# Designing a minibinder against L-2-amino-thiazoline-4-carboxylic acid hydrolase

The target was L-2-amino-thiazoline-4-carboxylic acid hydrolase from Eubacteriales.

Target sequence: MMSIKSSEDPVIRFAKLSAELYYFLADALIENLGEEKGTAAIEESLRNFAEKRVADMKKEAKERGLPPDAPDTYLKVRDMPSNGWEHDSENTLLITQCPMFDIWKSFGEKGIAMGALYCEIDHILFNGFGLVLNRSQCKTNGDQVCDFRVQLKEGQRTDGER

Starting binder: GLTKKEYVERIKAAKSPGAYKTILEEIDENEGLSDSDKIWLFMMLEMAVLEAIEKGRGDKKELQRIFRKTKRKAHKLLRKNPGKEFVLPLNQ

Here is the predicted structure of the unmutated complex.
Amino acid sequence: MMSIKSSEDPVIRFAKLSAELYYFLADALIENLGEEKGTAAIEESLRNFAEKRVADMKKEAKERGLPPDAPDTYLKVRDMPSNGWEHDSENTLLITQCPMFDIWKSFGEKGIAMGALYCEIDHILFNGFGLVLNRSQCKTNGDQVCDFRVQLKEGQRTDGER
Amino acid sequence: GLTKKEYVERIKAAKSPGAYKTILEEIDENEGLSDSDKIWLFMMLEMAVLEAIEKGRGDKKELQRIFRKTKRKAHKLLRKNPGKEFVLPLNQ
């Protein structure tokens, strides 16, 4: 038996469920703690989540014999592959559709606002692999795309490892 | 020389260490590609070669040598361009 739900890429399905779960948890924190303390708790939780993900990705890198701090290692150990994210056909740095954003948008302006907090974890993820993310456009900020420009993190390069 | 899109198609179609090596050398020698485009393509090639190693698709020692050489060339371009923005092949 084949259903419409079983034909969707499992990564996209899980990304959507994760975005939905995050929204309800974030909303509950705001409702129970108020906006200031709720936002602080959301940000702390997201920071811990991102740091745990970086640690786990580095553990995988070490197990595979990849240098755990190198920028190209991130591509090989990413825990959220981009299977549901669409990029512009001519400018591949631009994400034009994001399944998580679509979920947050479905909850209205509050969903988009909570999504904006979530997306800040990307800075931590890239920083863990020696990169600085320069994302000047973001769908949660009202832009049509998310751009993912990066540069090497200054003062943290390891010359002897090259 | 070939375009970035054409190299992507060749990397996806490659089925042997010799093919990966030829692609690496062609990208390296292509003066029509910017350093940013070369970094992007070398990192994509790294991913393809690593996958080939992990799935046993060809001589492991030869693939490992190509993998290391591709990584070194990407890192050399990164060091040559400190502070310069680039794009990772996140859509691959």

All structures and binding effects here were computed, not measured, so experiments might show otherwise.

## 1. Mutant W40F, P82E

Binder Trp40, in helix 3, grazed target Thr92, while loop residue Pro82 had no lasting contact. Relative to the starting design, the mutations strengthened the predicted association, and this mutant became the running best. Phe40 settled against Thr92, and Glu82 hydrogen-bonded to the backbone of target Gly155. Either contact could have helped.

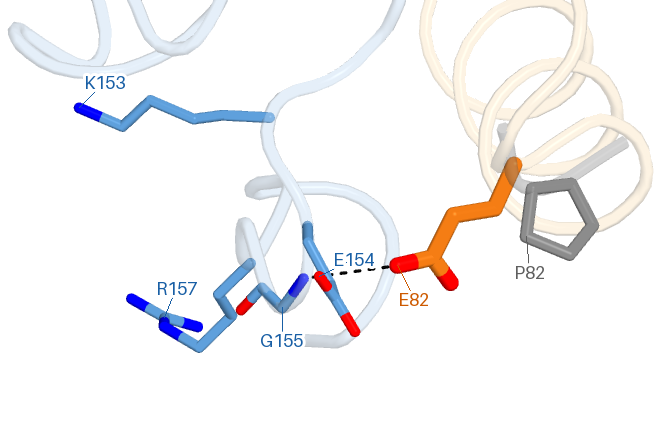
P82E near target Lys153, Glu154 and Gly155, with the old side chain gray, the new one orange and target residues blue. Each close-up shows one of several predicted models, with close polar atoms joined by dashes; some don't hold up in repeat predictions, and the text doesn't count them.

## 2. Mutant F40W, E54R, P89N

Binder Phe40 touched target Thr92, Glu54 in helix 3 formed a salt bridge with target Arg64, and loop residue Pro89 rested on target Leu75. The mutations greatly decreased predicted affinity and were dropped. No reliable binding arrangement emerged. Arg54 may have repelled Arg64, or Asn89 may have loosened the loop.

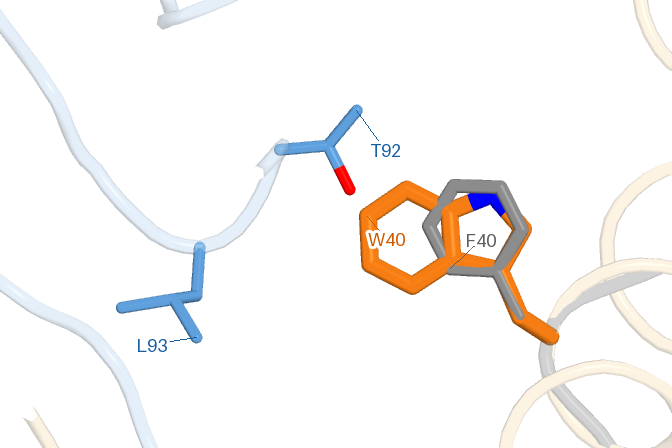
F40W near target Thr92 and Leu93, with the mutant laid onto the earlier design's pose.

## 3. Mutant L78Y, P89W

Binder Leu78, in helix 4, brushed target Leu152, and Pro89 lay against target Leu75. The pair was a major setback for predicted binding and was discarded. The mutant could not be placed with confidence. Proline restricts the backbone, so a bulky tryptophan might have disturbed both loop shape and fit, though Tyr78 could also have been responsible.

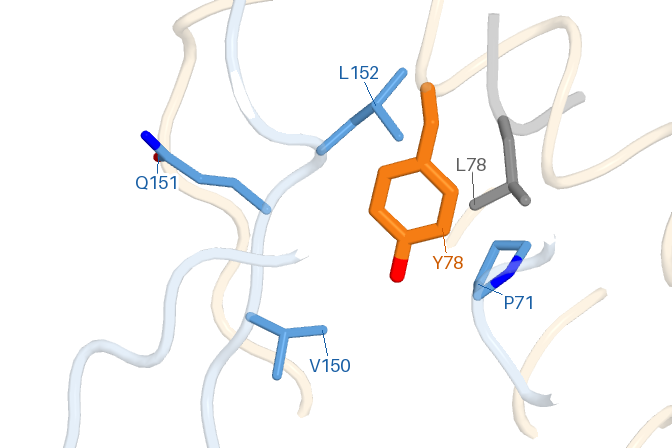
L78Y beside target Pro71, Val150 and Leu152.

## 4. Mutant E46K, L50F, L88W

In binder helix 3, Glu46 formed a salt bridge with target Lys76 while sitting against the like-charged Asp72, and Leu50 also touched Lys76. In the loop, Leu88 contacted target Leu75, Phe126 and Val150. Modelled engagement fell far below the running best, which was retained. The complex was too uncertain to interpret, but charge reversal beside Lys76 and crowding by Trp88 were plausible causes.

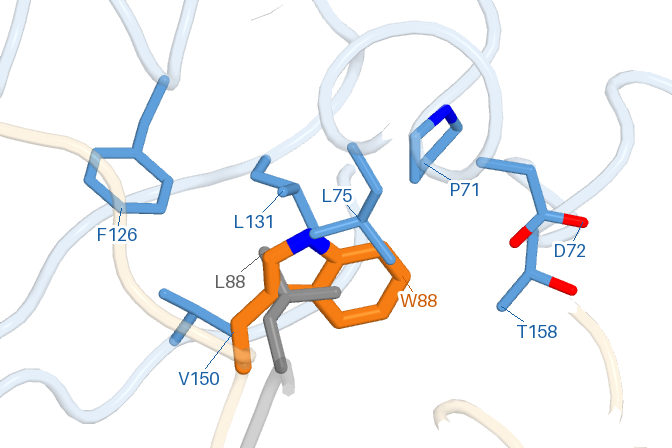
L88W among target Leu75, Phe126, Leu131 and Val150.

## 5. Mutant E46R, P89L, N91L

Binder Glu46 paired with target Lys76, Pro89 touched target Leu75, and loop residue Asn91 met target His87. Predicted affinity dropped sharply, and the mutant was set aside. No dependable pose appeared. A positive charge at position 46 and the loss of Pro89 had each accompanied such a result before, making both suspects.

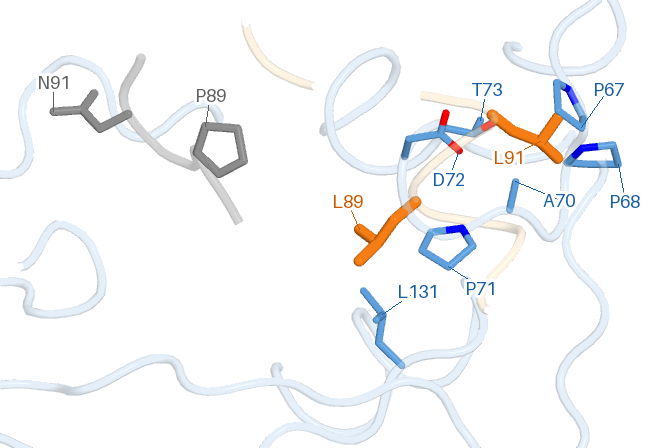
N91L and P89L, laid onto the earlier design's pose, with target Pro67, Pro71 and Asp72.

## 6. Mutant H75Q, F86V, L90F

Binder His75, in helix 4, hydrogen-bonded to target Asp72. In the loop, Phe86 contacted target Leu131, Val150 and Gln151, while Leu90 contacted target Arg78, Phe126 and Phe148. With these mutations, binding was expected to weaken greatly, so none was kept.

Gln75 lost Asp72 and bonded to target Thr158. Val86 kept the backbone hydrogen bond to Val150 but lost Leu131 and Gln151. Phe90 reached target Tyr74 and Leu75, giving up Phe148 and a backbone bond to Arg78. Binder Leu88 also left Phe126, suggesting that the loop fitted the hydrophobic surface less well.

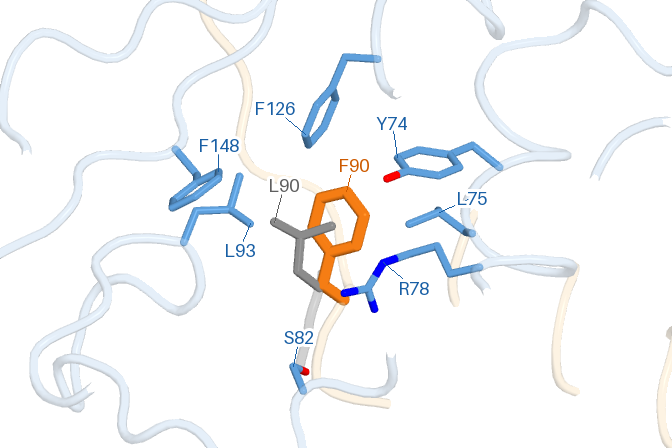
L90F among target Tyr74, Leu75, Arg78, Phe126 and Phe148.

## 7. Mutant R79L, L88K, N91Q

Binder Arg79, in helix 4, hydrogen-bonded to target Thr158. Leu88 occupied the target's Leu75, Phe126 and Val150 patch, and Asn91 touched target His87. The mutations severely weakened the predicted association and were rejected. The binder's position became uncertain. Burying a charged lysine among nonpolar side chains is costly, making L88K the likeliest cause.

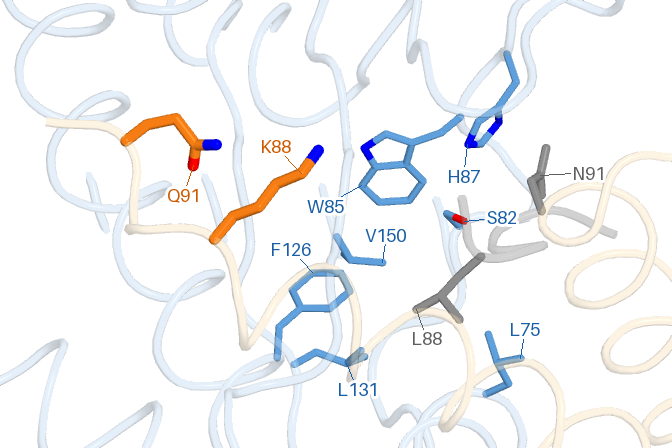
L88K and N91Q near target Leu75, His87 and Phe126, with the mutant laid onto the earlier design's pose.

## 8. Mutant E46S, L50F, L90V

Binder Glu46 and Leu50 both engaged target Lys76, and Leu90 lay among target Arg78, Phe126 and Phe148. The changes decreased predicted affinity, leaving the running best in place. Ser46 lost the salt bridge, and Val90 shifted to target His87 and Thr92, losing its backbone hydrogen bonds. These losses probably outweighed the new contacts of Phe50 with target Arg64 and Leu66.

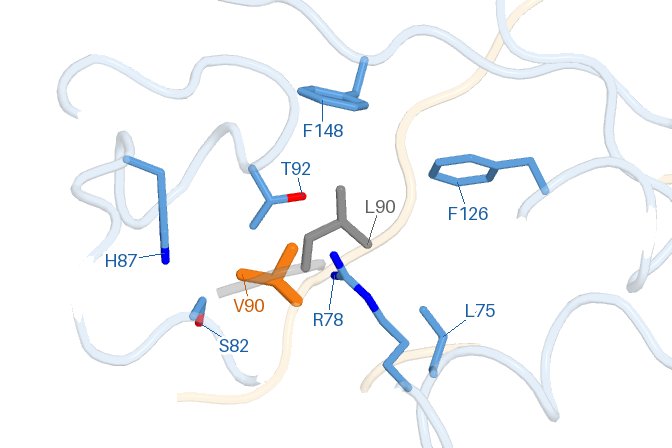
L90V with target Arg78, His87, Thr92, Phe126 and Phe148.

## 9. Mutant R79H, V87P

Binder Arg79 bonded to target Thr158, and loop residue Val87 leaned on target Leu93. The pair was roughly neutral for predicted binding and was not adopted. His79 preserved the hydrogen bond and Pro87 the nonpolar contact, which probably explained the tolerance.

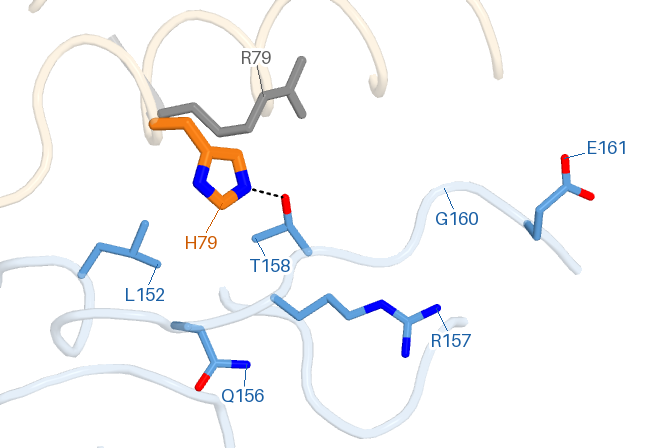
R79H near target Arg157 and Thr158.

## 10. Mutant L78F, E82L

Binder Leu78 lightly touched target Leu152, and Glu82 bonded to the backbone of target Gly155. Computed engagement was greatly reduced, and the running best stood. No trustworthy complex emerged. A leucine side chain cannot hydrogen-bond, offering one explanation, but the two mutations could not be separated.

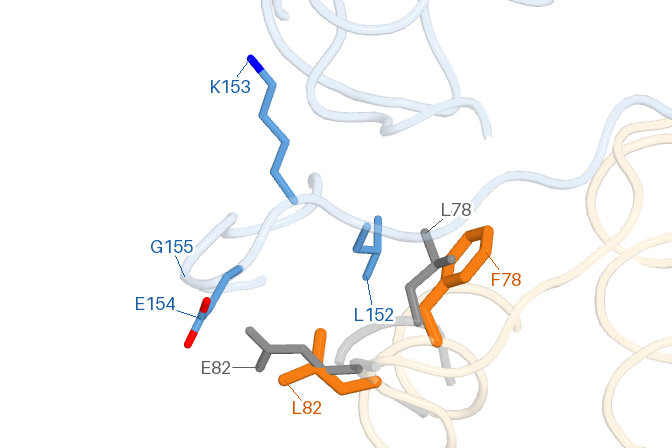
E82L and L78F beside target Leu152, Glu154 and Gly155.

## 11. Mutant E54Q, F86Y

Binder Glu54 paired with target Arg64, and Phe86 covered target Leu131, Val150 and Gln151. Predicted affinity fell, so the mutant was dropped. Neutral Gln54 only skimmed Arg64, while Tyr86 kept its backbone bond but lost Leu131. Either the missing salt bridge or a hydroxyl near a nonpolar surface could have been responsible.

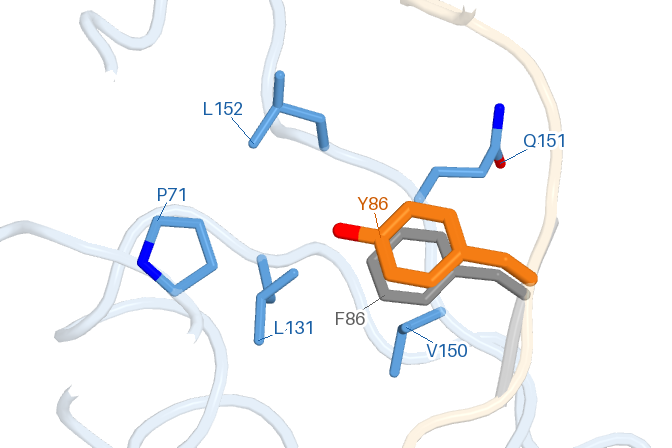
F86Y beside target Leu131, Val150 and Gln151.

## 12. Mutant F40G, L78I

Binder Phe40 rested on target Thr92, and Leu78 grazed target Leu152. Binding was expected to weaken greatly with these mutations, and neither was kept. Gly40 made no lasting contact, although Ile78 gained contact with Leu152 and target Thr158. The contacts hardly explained so large a loss. Glycine may have destabilized helix 3.

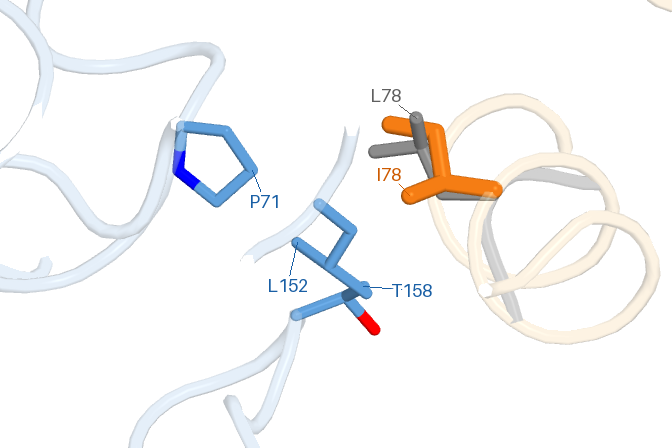
L78I beside target Pro71, Leu152 and Thr158.

## 13. Mutant K5M, E46D

Binder Lys5, in helix 1, formed a salt bridge with target Glu90, as Glu46 did with target Lys76. The mutations left the predicted association about the same and were not carried forward. Met5 lost its contact, suggesting a dispensable bridge. Asp46 kept the bridge to Lys76, so charge apparently mattered more than length there.

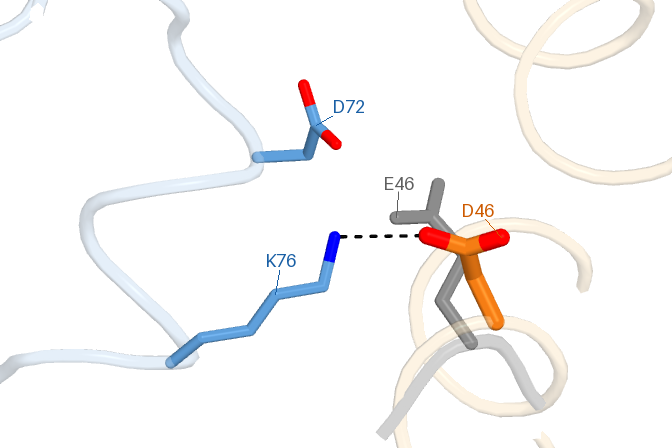
E46D near target Asp72 and Lys76.

## 14. Mutant K71M, L78F, Q92V

Binder Lys71, in helix 4, paired with target Asp72 but lay near the like-charged Lys76. Leu78 brushed target Leu152, and terminal Gln92 brushed target Thr92. Together the changes increased predicted affinity, and this mutant became the running best.

Phe78 spanned target Pro71, Asp72 and Leu152. Met71 gave up the salt bridge but removed the repulsion, and Val92 had no stable contact. Broader packing and charge relief were both plausible contributors. Because L78F also appeared in mutant 10, the loss there more likely involved E82L.

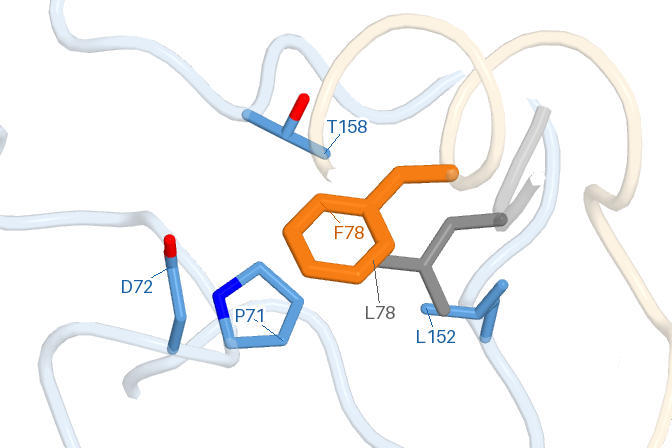
L78F among target Pro71, Asp72 and Leu152.

## 15. Mutant K5E, M71Q, F78L

Binder Lys5 and Met71 only skimmed target Glu90 and Asp72, respectively, while Phe78 contacted target Pro71, Asp72 and Leu152. The combination was a setback for predicted binding and was discarded. Glu5 had no lasting contact, and Gln71 made only faint ones. Leu78 retained just Pro71, and binder Gly83 lost its backbone bond to Leu152. This supported a role for the aromatic ring without isolating it.

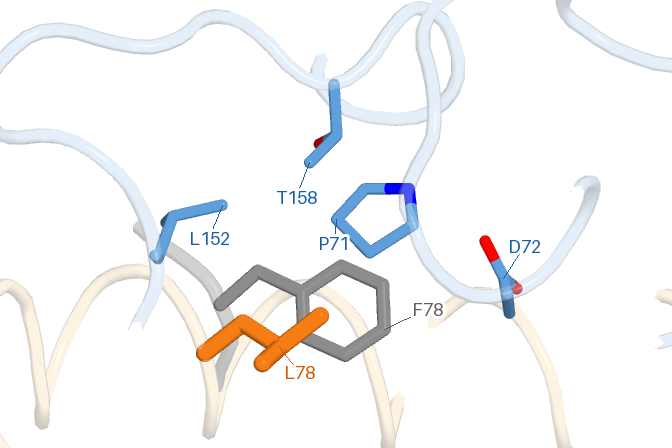
F78L among target Pro71, Asp72 and Leu152.

## The best design and what the predictions favored

Mutant 14 was best overall, carrying W40F, K71M, L78F, P82E and Q92V. It had a confidently modelled interface and far better predicted binding than the start.

Final binder: GLTKKEYVERIKAAKSPGAYKTILEEIDENEGLSDSDKIFLFMMLEMAVLEAIEKGRGDKKELQRIFRKTMRKAHKLFRKNEGKEFVLPLNV

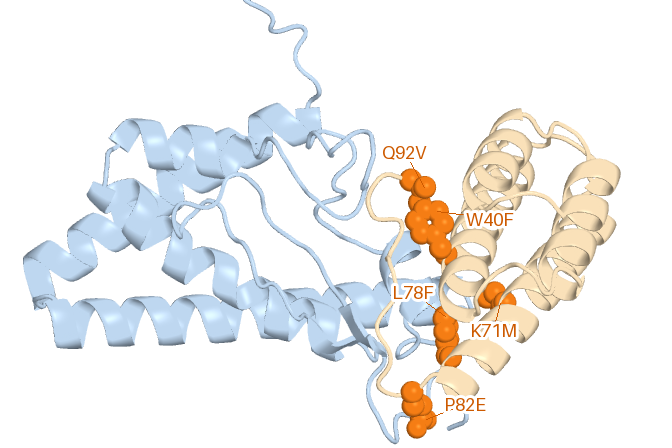
The final complex, with the target pale blue, the binder pale orange and side chains differing from the start as orange spheres.

Because every mutant combined mutations, preferences at single positions remained inferences. In the binder's terminal loop, the predictions favored Phe86 against target Leu131 and Val150, Leu88 against Leu75 and Phe126, Pro89 against Leu75, and Leu90 against Phe148. Backbone bonds to target Val150 and Leu152 held this loop, and Glu82 supplied a hydrogen bond to Gly155. Position 87 tolerated valine or proline.

On the binder's helices, the predictions favored nonpolar Met43 and Met47 over target Leu75, an acid at position 46 facing Lys76, and His75 bonded to Asp72. Phenylalanine at 40 and 78 and methionine at 71 accompanied the predicted gains.

The changes to avoid were positive charge at binder positions 46 or 54, glycine at 40, leucine at 82, a charged or oversized residue at 88, and replacement of Phe86, Pro89 or Leu90.